Student: The target is a Stork_head domain-containing protein from Cyclophyllidea.

Target sequence: MRLEEVIFQVICQVNMLEPTCSESRLYGHLANIYAEMQSHLPPRQSVYAAISALIKSGLIYYCGKSQQSHSELVVNDIEG

Starting antibody Fv, numbered sequentially along each chain: VH: DVQLQESGPSLVKPSQTLSLTCSVTGDPISSESWSWIRKFPGNRLEYMGFVTKRGKTNYNPSLKSRISITRDTSKNQYYLDLNSVTTEDTATYYCANLQLDYWGQGTLVTVSA VL: DIVLTQSPATLSVTPGNSVSLSCRASQSVDDYLHWYQQKSHESPRLLIKYADELESGIPSRFSGSGSGTDFTLSINSVETEDFGMYFCQQTSRKPFTFGGGTKLEIK

Modelled complex:
């Protein structure tokens, strides 16, 4: 599976239980996934590029509601 | 919420197997990956290895197949076995999750004749 | 194995002053560098993850910076509760490794 697909699936899974997915939550899930694969975590630059691509395609968006919060990721409900 | 507690002997003789248990409460161990870390006298930390959600293991090569990490999901426990110990294995042993944001309190194990 | 070199080994500071602790990696670890505090008779506590992300519940006087090989933990206005050991850890390459630690002590 491509990194974009892995990240999208993680955000979807988190959003089933929580209204948003923080970057820390995402990296925690990625760490477990890549631990299962006996692989190294992908470079942070690749993760950011994948997130950017998902946002540009309209599959997810950043939710910046809190005055002090970091970026939170949300699956776009319009998406089918 | 999630709590971890190490248990096992505080004294082990050289050449024996050091066996420790980590009891986890608050979450099923099958929902996370779990680690063993040790701290030697002199404050040097060593990451020993982990077991994944599906039971796959990854071990520090420095332990040269002396290490085994196993788990029992029905008891919500995971285990460390370290074979053929020497006095150099004297350390405080910690259990923790993979991300190291939850730690047990640590247990001192002394290897002495 | 990736070696993490922490400096200084010991740092004496008067409460209220600010300090910076260094961690240097033998090869790039990207941003997969984390900081821990360990006080006497306690377990390590995660402070900073992924170089600069403050862990929930950690006071905002702690901050992290750096990427690649050169990383800094900063403590603005040190409090008496901050004295203890500080360790960096990388998770970029297996085996995961820790630095040798910096002892923060009262001047």
């Amino acid at each position: 599976m491509r990194l974009e697909e892995v990240i999208f699936q993680v955000i979807c899974q988190v959003n089933m239980l929580e209204p948003t997915c923080s970057e820390s939550r995402l990296y925690g899930h990625l760490a477990n996934i890549y631990a299962e694969m006996q692989s190294h975590l992908p470079p942070r630059q690749s993760v950011y590029a994948a997130i950017s691509a998902l946002i540009k395609s309209g599959l997810i968006y950043y939710c910046g509601k809190s005055q002090q919060s970091h970026s939170e990721l949300v699956v776009n409900d319009i998406e089918g | 919420d999630v709590q971890l507690q190490e248990s096992g002997p505080s004294l082990v003789k050289p050449s024996q197997t050091l066996s420790l248990t980590c009891s986890v409460t608050g979450d099923p161990i099958s929902s996370e990956s779990w680690s063993w870390i040790r701290k030697f006298p002199g404050n040097r930390l060593e990451y020993m290895g982990f077991v994944t959600k599906r039971g796959k293991t990854n071990y520090n090569p420095s332990l040269k197949s002396r290490i085994s990490i196993t788990r029992d999901t029905s008891k919500n426990q995971y285990y460390l076995d370290l074979n053929s110990v020497t006095t150099e294995d004297t350390a405080t042993y910690y259990c923790a999750n993979l991300q190291l944001d939850y730690w047990g309190q640590g247990t001192l194990v002394t290897v002495s004749a | 194995d990736i070696v993490l070199t922490q400096s200084p080994a010991t740092l004496s500071v008067t409460p209220g002053n600010s300090v910076s602790l260094s961690c240097r990696a033998s090869q790039s670890v990207d941003d997969y560098l984390h900081w821990y505090q360990q006080k006497s008779h306690e377990s390590p506590r995660l402070l900073i993850k992924y170089a600069d992300e403050l862990e929930s519940g950690i006071p905002s006087r702690f901050s992290g910076s750096g990427s690649g090989t050169d990383f800094t933990l900063s403590i603005n206005s040190v409090e008496t509760e901050d004295f203890g050991m500080y360790f960096c850890q990388q998770t970029s390459r297996k085996p995961f490794t820790f630095g040798g630690g910096t002892k923060l002590e009262i001047k």

Tutor: Every structure and outcome here is a computed prediction, untested by experiment.

Student: Is heavy-chain T52H predicted to improve on the starting design?

Tutor: No, it is a large step backward. Thr52, in CDR-H2, rests against target Ala35 and Glu36 and hydrogen-bonds to Glu36. With histidine, no reliable binding arrangement emerges, perhaps because the ring is too bulky for this spot.

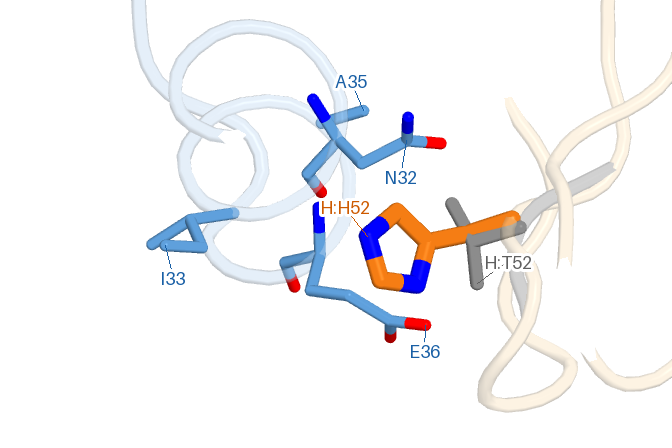
Heavy-chain T52H laid onto the earlier pose, with the old side chain gray, the new one orange, and target Asn32, Ile33, Ala35 and Glu36 blue. Here and below, any dashes link polar atoms that lie close in one sampled model; only those that persist from model to model count as bonds in the text.

Student: Do heavy-chain R54S and light-chain K94T together raise, lower or preserve predicted binding?

Tutor: They raise it, giving a new running best. Heavy-chain Ser54 keeps the backbone hydrogen bond to target Glu36 and replaces arginine's packing with another hydrogen bond. In CDR-L3, Lys94 bonds to the backbone of target Ser39, whereas Thr94 only grazes target His40. Neither mutation can be credited alone.

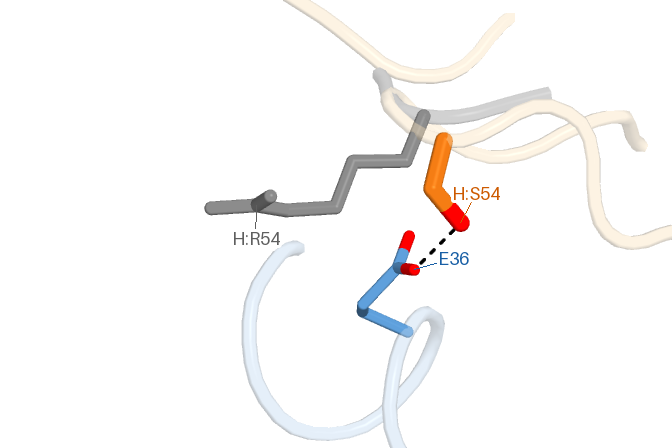
Heavy-chain R54S beside target Glu36.

Student: Characterise the predicted outcome of light-chain Y50T.

Tutor: Improved binding, so it joins the running best. This CDR-L2 position still touches target Tyr27 but loses its backbone hydrogen bond to target Arg44. Light-chain His34 now meets and hydrogen-bonds to Tyr27, and light-chain Glu53 bonds to target His70. The smaller threonine may let its neighbours approach.

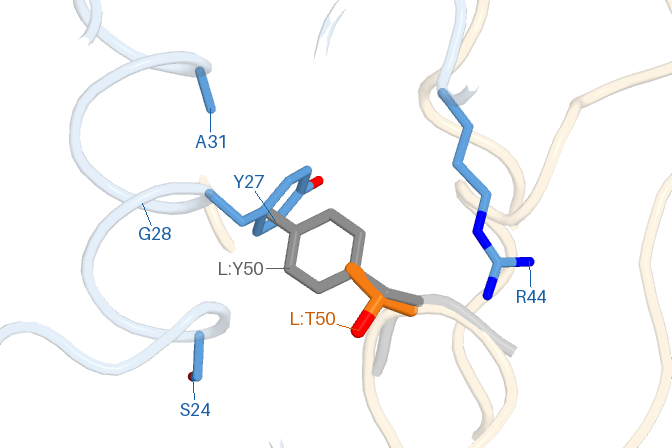
Light-chain Y50T with target Ser24, Tyr27, Gly28, Ala31 and Arg44.

Student: Are heavy-chain S54N and L98F bad news for predicted binding?

Tutor: Yes, very bad news. Asn54 keeps the hydrogen bonds to target Glu36, and Phe98, in CDR-H3, adds target Ala35 to leucine's contacts with Ala31 and Asn32. But heavy-chain Ser33 loses its backbone bond to target Asn32, and light-chain His34 loses target Tyr27. The added bulk may push the surfaces apart.

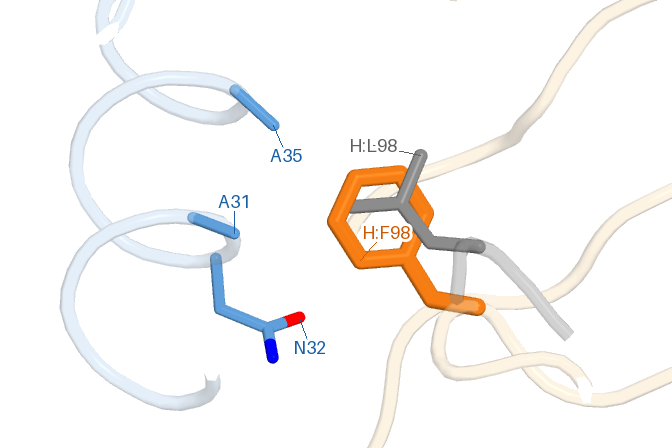
Heavy-chain L98F with target Ala31, Asn32 and Ala35.

Student: Tell me if heavy-chain T52L with light-chain S92G compromises predicted binding.

Tutor: Yes, severely, and the complex cannot be placed with confidence. Leucine lacks threonine's hydroxyl for bonding to target Glu36, while light-chain Ser92 only brushes target His40 and Leu41 to begin with. Given the histidine result, I suspect position 52, though glycine could also loosen CDR-L3.

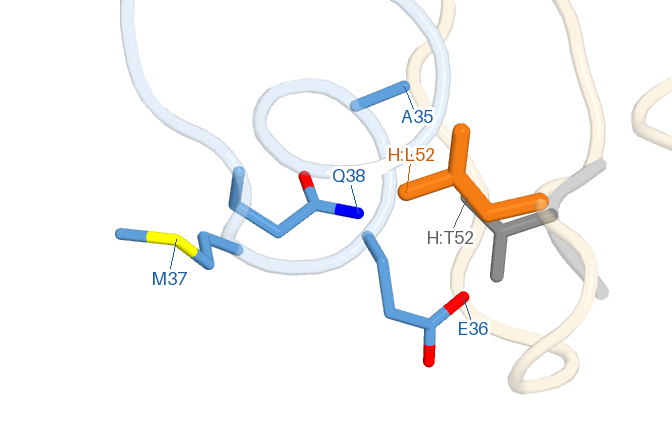
Heavy-chain T52L laid onto the earlier pose, with target Ala35, Glu36, Met37 and Gln38.

Student: Predicted verdict on heavy-chain S54N alone?

Tutor: Detrimental. Asparagine keeps serine's hydrogen bonds to target Glu36 and adds packing, but heavy-chain Lys53 loses its backbone bond there, and light-chain Glu53 loses target His70. New contacts elsewhere apparently do not compensate. The drop is smaller than with L98F included, suggesting that phenylalanine adds harm of its own.

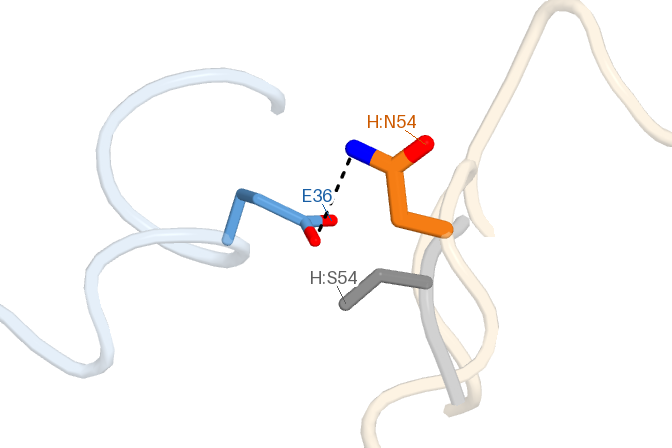
Heavy-chain S54N beside target Glu36.

Student: Are heavy-chain K53H and S54Y predicted to improve on the running best?

Tutor: No, they are a step backward. Lys53 and Ser54 both bond to target Glu36, and Lys53 also touches target Asn32. The variant docks differently, with His53 against target Arg25 and both new rings against target His29. This loop tip seems better suited to holding Glu36.

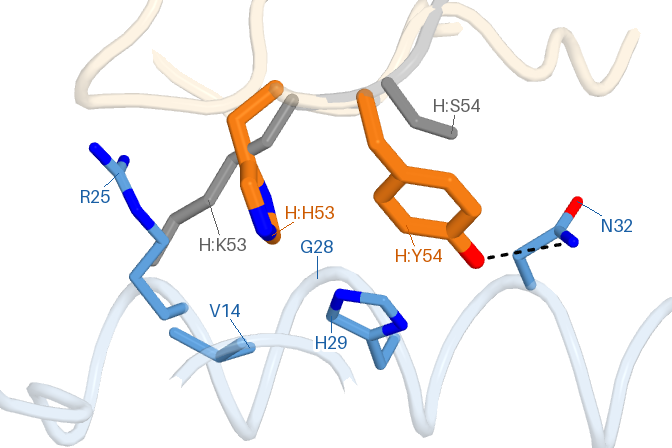
Heavy-chain K53H and S54Y, with the old binder laid onto the new pose, near target Val14, Arg25, Gly28, His29 and Asn32.

Student: Does light-chain Y32R raise, lower or preserve predicted binding?

Tutor: It lowers it. Tyr32, in CDR-L1, lies against target Tyr27, Leu41 and Pro42. Arginine keeps the hydrogen bond to Pro42's backbone but packs only against Leu41, and light-chain His34 also loses Tyr27. A flat ring probably suits this largely nonpolar patch better than a flexible, charged chain.

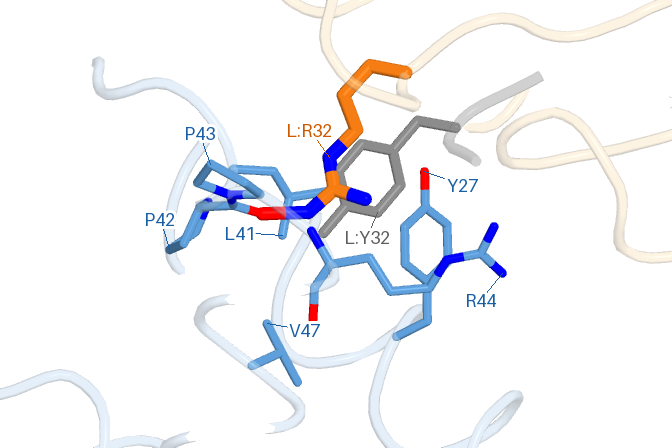
Light-chain Y32R with target Tyr27, Leu41, Pro42, Pro43, Arg44 and Val47.

Student: Characterise the predicted outcome of heavy-chain T52K with light-chain D31K.

Tutor: Greatly impaired binding, with no dependable docking. The mutations remove Thr52's hydroxyl beside target Glu36 and put a positive charge where light-chain Asp31 forms a salt bridge with target Arg44. Either could be responsible.

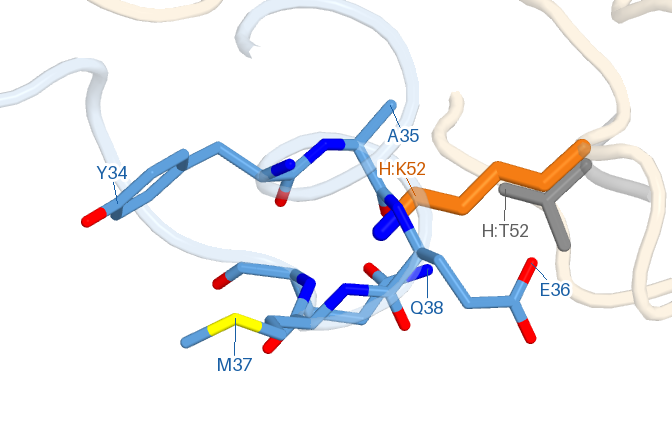
Heavy-chain T52K laid onto the earlier pose, with target Tyr34, Ala35, Glu36, Met37 and Gln38.

Student: Is light-chain E53K bad news for predicted binding?

Tutor: No, it's good news, and the variant becomes the running best. Glu53, in CDR-L2, sits near the like-charged target Glu23, whereas lysine forms a salt bridge with it. Light-chain Asp30 gains contact with target Pro43, and light-chain Lys49 and Glu55 with target Ser24. These gains seem to outweigh losing the bond to target His70 and placing a positive charge near target Arg44.

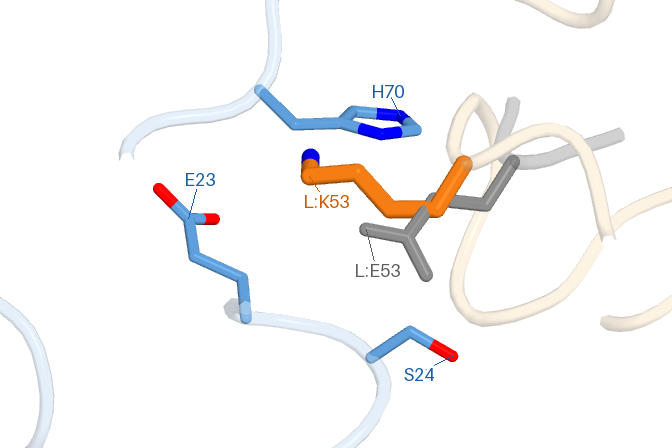
Light-chain E53K with target Glu23, Ser24 and His70.

Student: Tell me if light-chain K53Q with T91L compromises predicted binding.

Tutor: Yes, it does. Glutamine reduces the salt bridge with target Glu23 to a hydrogen bond. In CDR-L3, Thr91 hydrogen-bonds to target Tyr27, while leucine merely skims Tyr27 and Leu41. Both polar interactions suffer, so the blame cannot be divided.

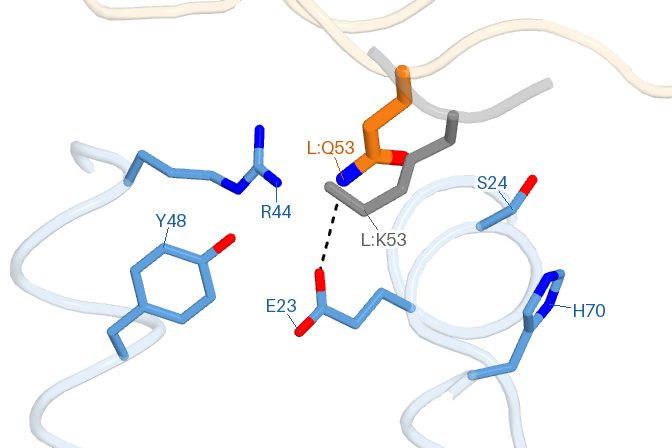
Light-chain K53Q with target Glu23, Ser24, Arg44, Tyr48 and His70.

Student: Predicted verdict on light-chain Y32A with R93S?

Tutor: Strongly detrimental. Alanine gives up all of tyrosine's contacts with target Tyr27, Leu41, Pro42 and Arg44, while Ser93 touches target His40 just as arginine does. The missing ring is the likelier cause, consistent with Y32R, though it is not isolated here.

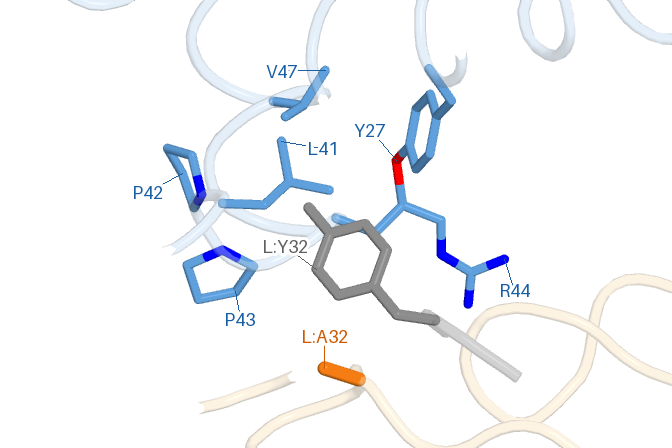
Light-chain Y32A with target Tyr27, Leu41, Pro42, Pro43, Arg44 and Val47.

Student: Is heavy-chain E32N predicted to improve on the running best?

Tutor: No, it is roughly equal and is not kept. Glutamate at this CDR-H1 position hardly reaches target Asn32, while asparagine hydrogen-bonds to it. The extra bond may simply replace one made to water.

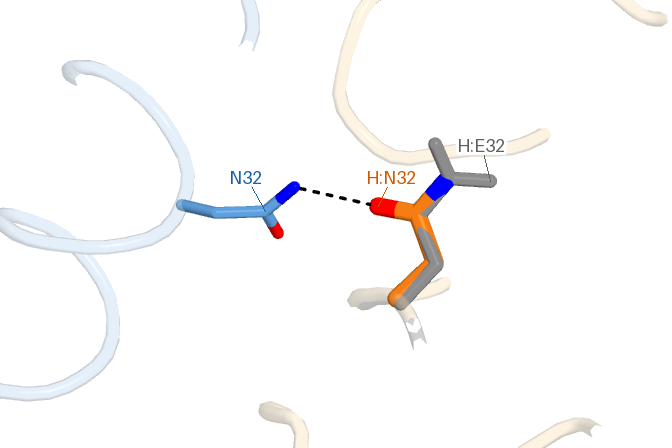
Heavy-chain E32N beside target Asn32.

Student: Does light-chain D30S raise, lower or preserve predicted binding?

Tutor: It lowers it. Serine keeps the hydrogen bond to target Arg44's backbone but loses aspartate's packing against Pro43 and Arg44. Light-chain Lys49 also loses its bond to target Ser24. Aspartate's size and negative charge may both help beside the arginine.

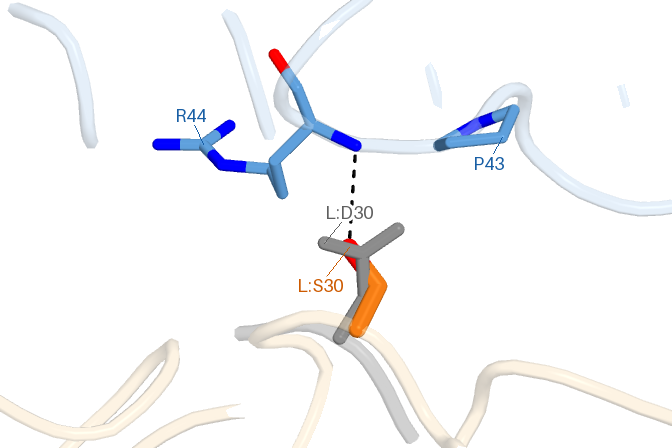
Light-chain D30S with target Pro43 and Arg44.

Student: Characterise the predicted outcome of light-chain F96W.

Tutor: Essentially unchanged binding, so the running best stands. Neither ring at this CDR-L3 position makes lasting contact with the target. Heavy-chain Leu98 gains target Ala35 while light-chain Asp30 loses target Pro43, perhaps an even trade.

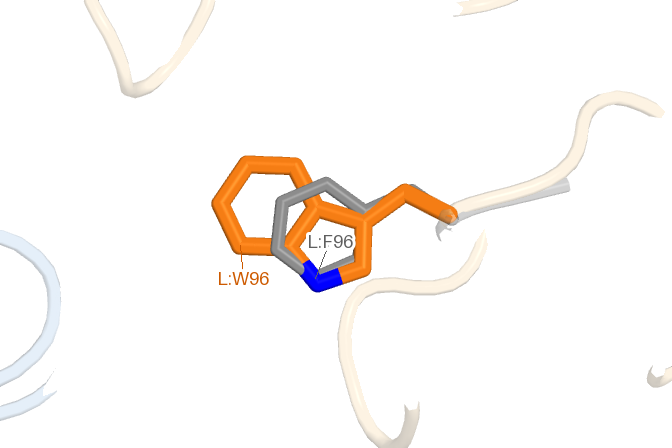
Light-chain F96W, with no target residue close enough to draw.

Student: Which design is best overall?

Tutor: The one carrying heavy-chain R54S and light-chain K94T, Y50T and E53K. It is predicted to bind far better than the start, with moderate confidence in its interface.

Its sequence is: VH: DVQLQESGPSLVKPSQTLSLTCSVTGDPISSESWSWIRKFPGNRLEYMGFVTKSGKTNYNPSLKSRISITRDTSKNQYYLDLNSVTTEDTATYYCANLQLDYWGQGTLVTVSA VL: DIVLTQSPATLSVTPGNSVSLSCRASQSVDDYLHWYQQKSHESPRLLIKTADKLESGIPSRFSGSGSGTDFTLSINSVETEDFGMYFCQQTSRTPFTFGGGTKLEIK

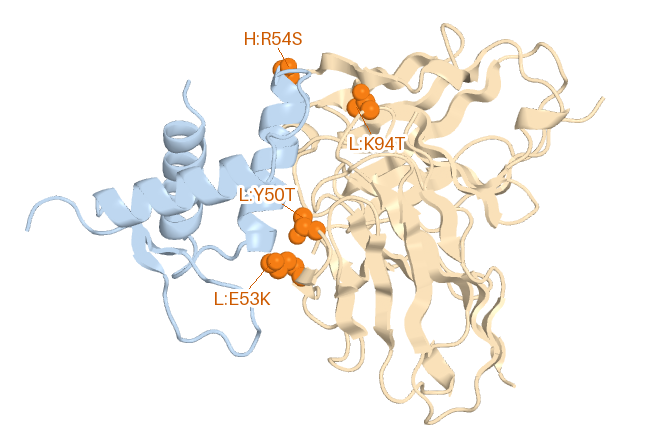
The final complex, with the target pale blue, the binder pale orange, and side chains that differ from the start as orange spheres.

Student: What does this target want from a binder?

Tutor: Around target Glu36, the predictions favor small hydroxyl side chains, heavy-chain Thr52 and Ser54, with Lys53 bonding through its backbone. Against target Ala31 and Asn32, they favor heavy-chain Leu98 over a larger ring.

On the light chain, they favor aromatic Tyr32 across target Tyr27, Leu41 and Pro42, and compact Thr50 beside Tyr27, where His34 and Thr91 supply hydrogen bonds. Charges should complement the target, with light-chain Lys53 facing Glu23 and light-chain Asp30 and Asp31 beside Arg44.

They argue against enlarging heavy-chain Thr52 or Ser54, removing the light-chain Tyr32 ring, or facing target Glu23 with an acid. An added contact alone is no sign of better predicted binding, since neighbouring contacts may be lost in exchange.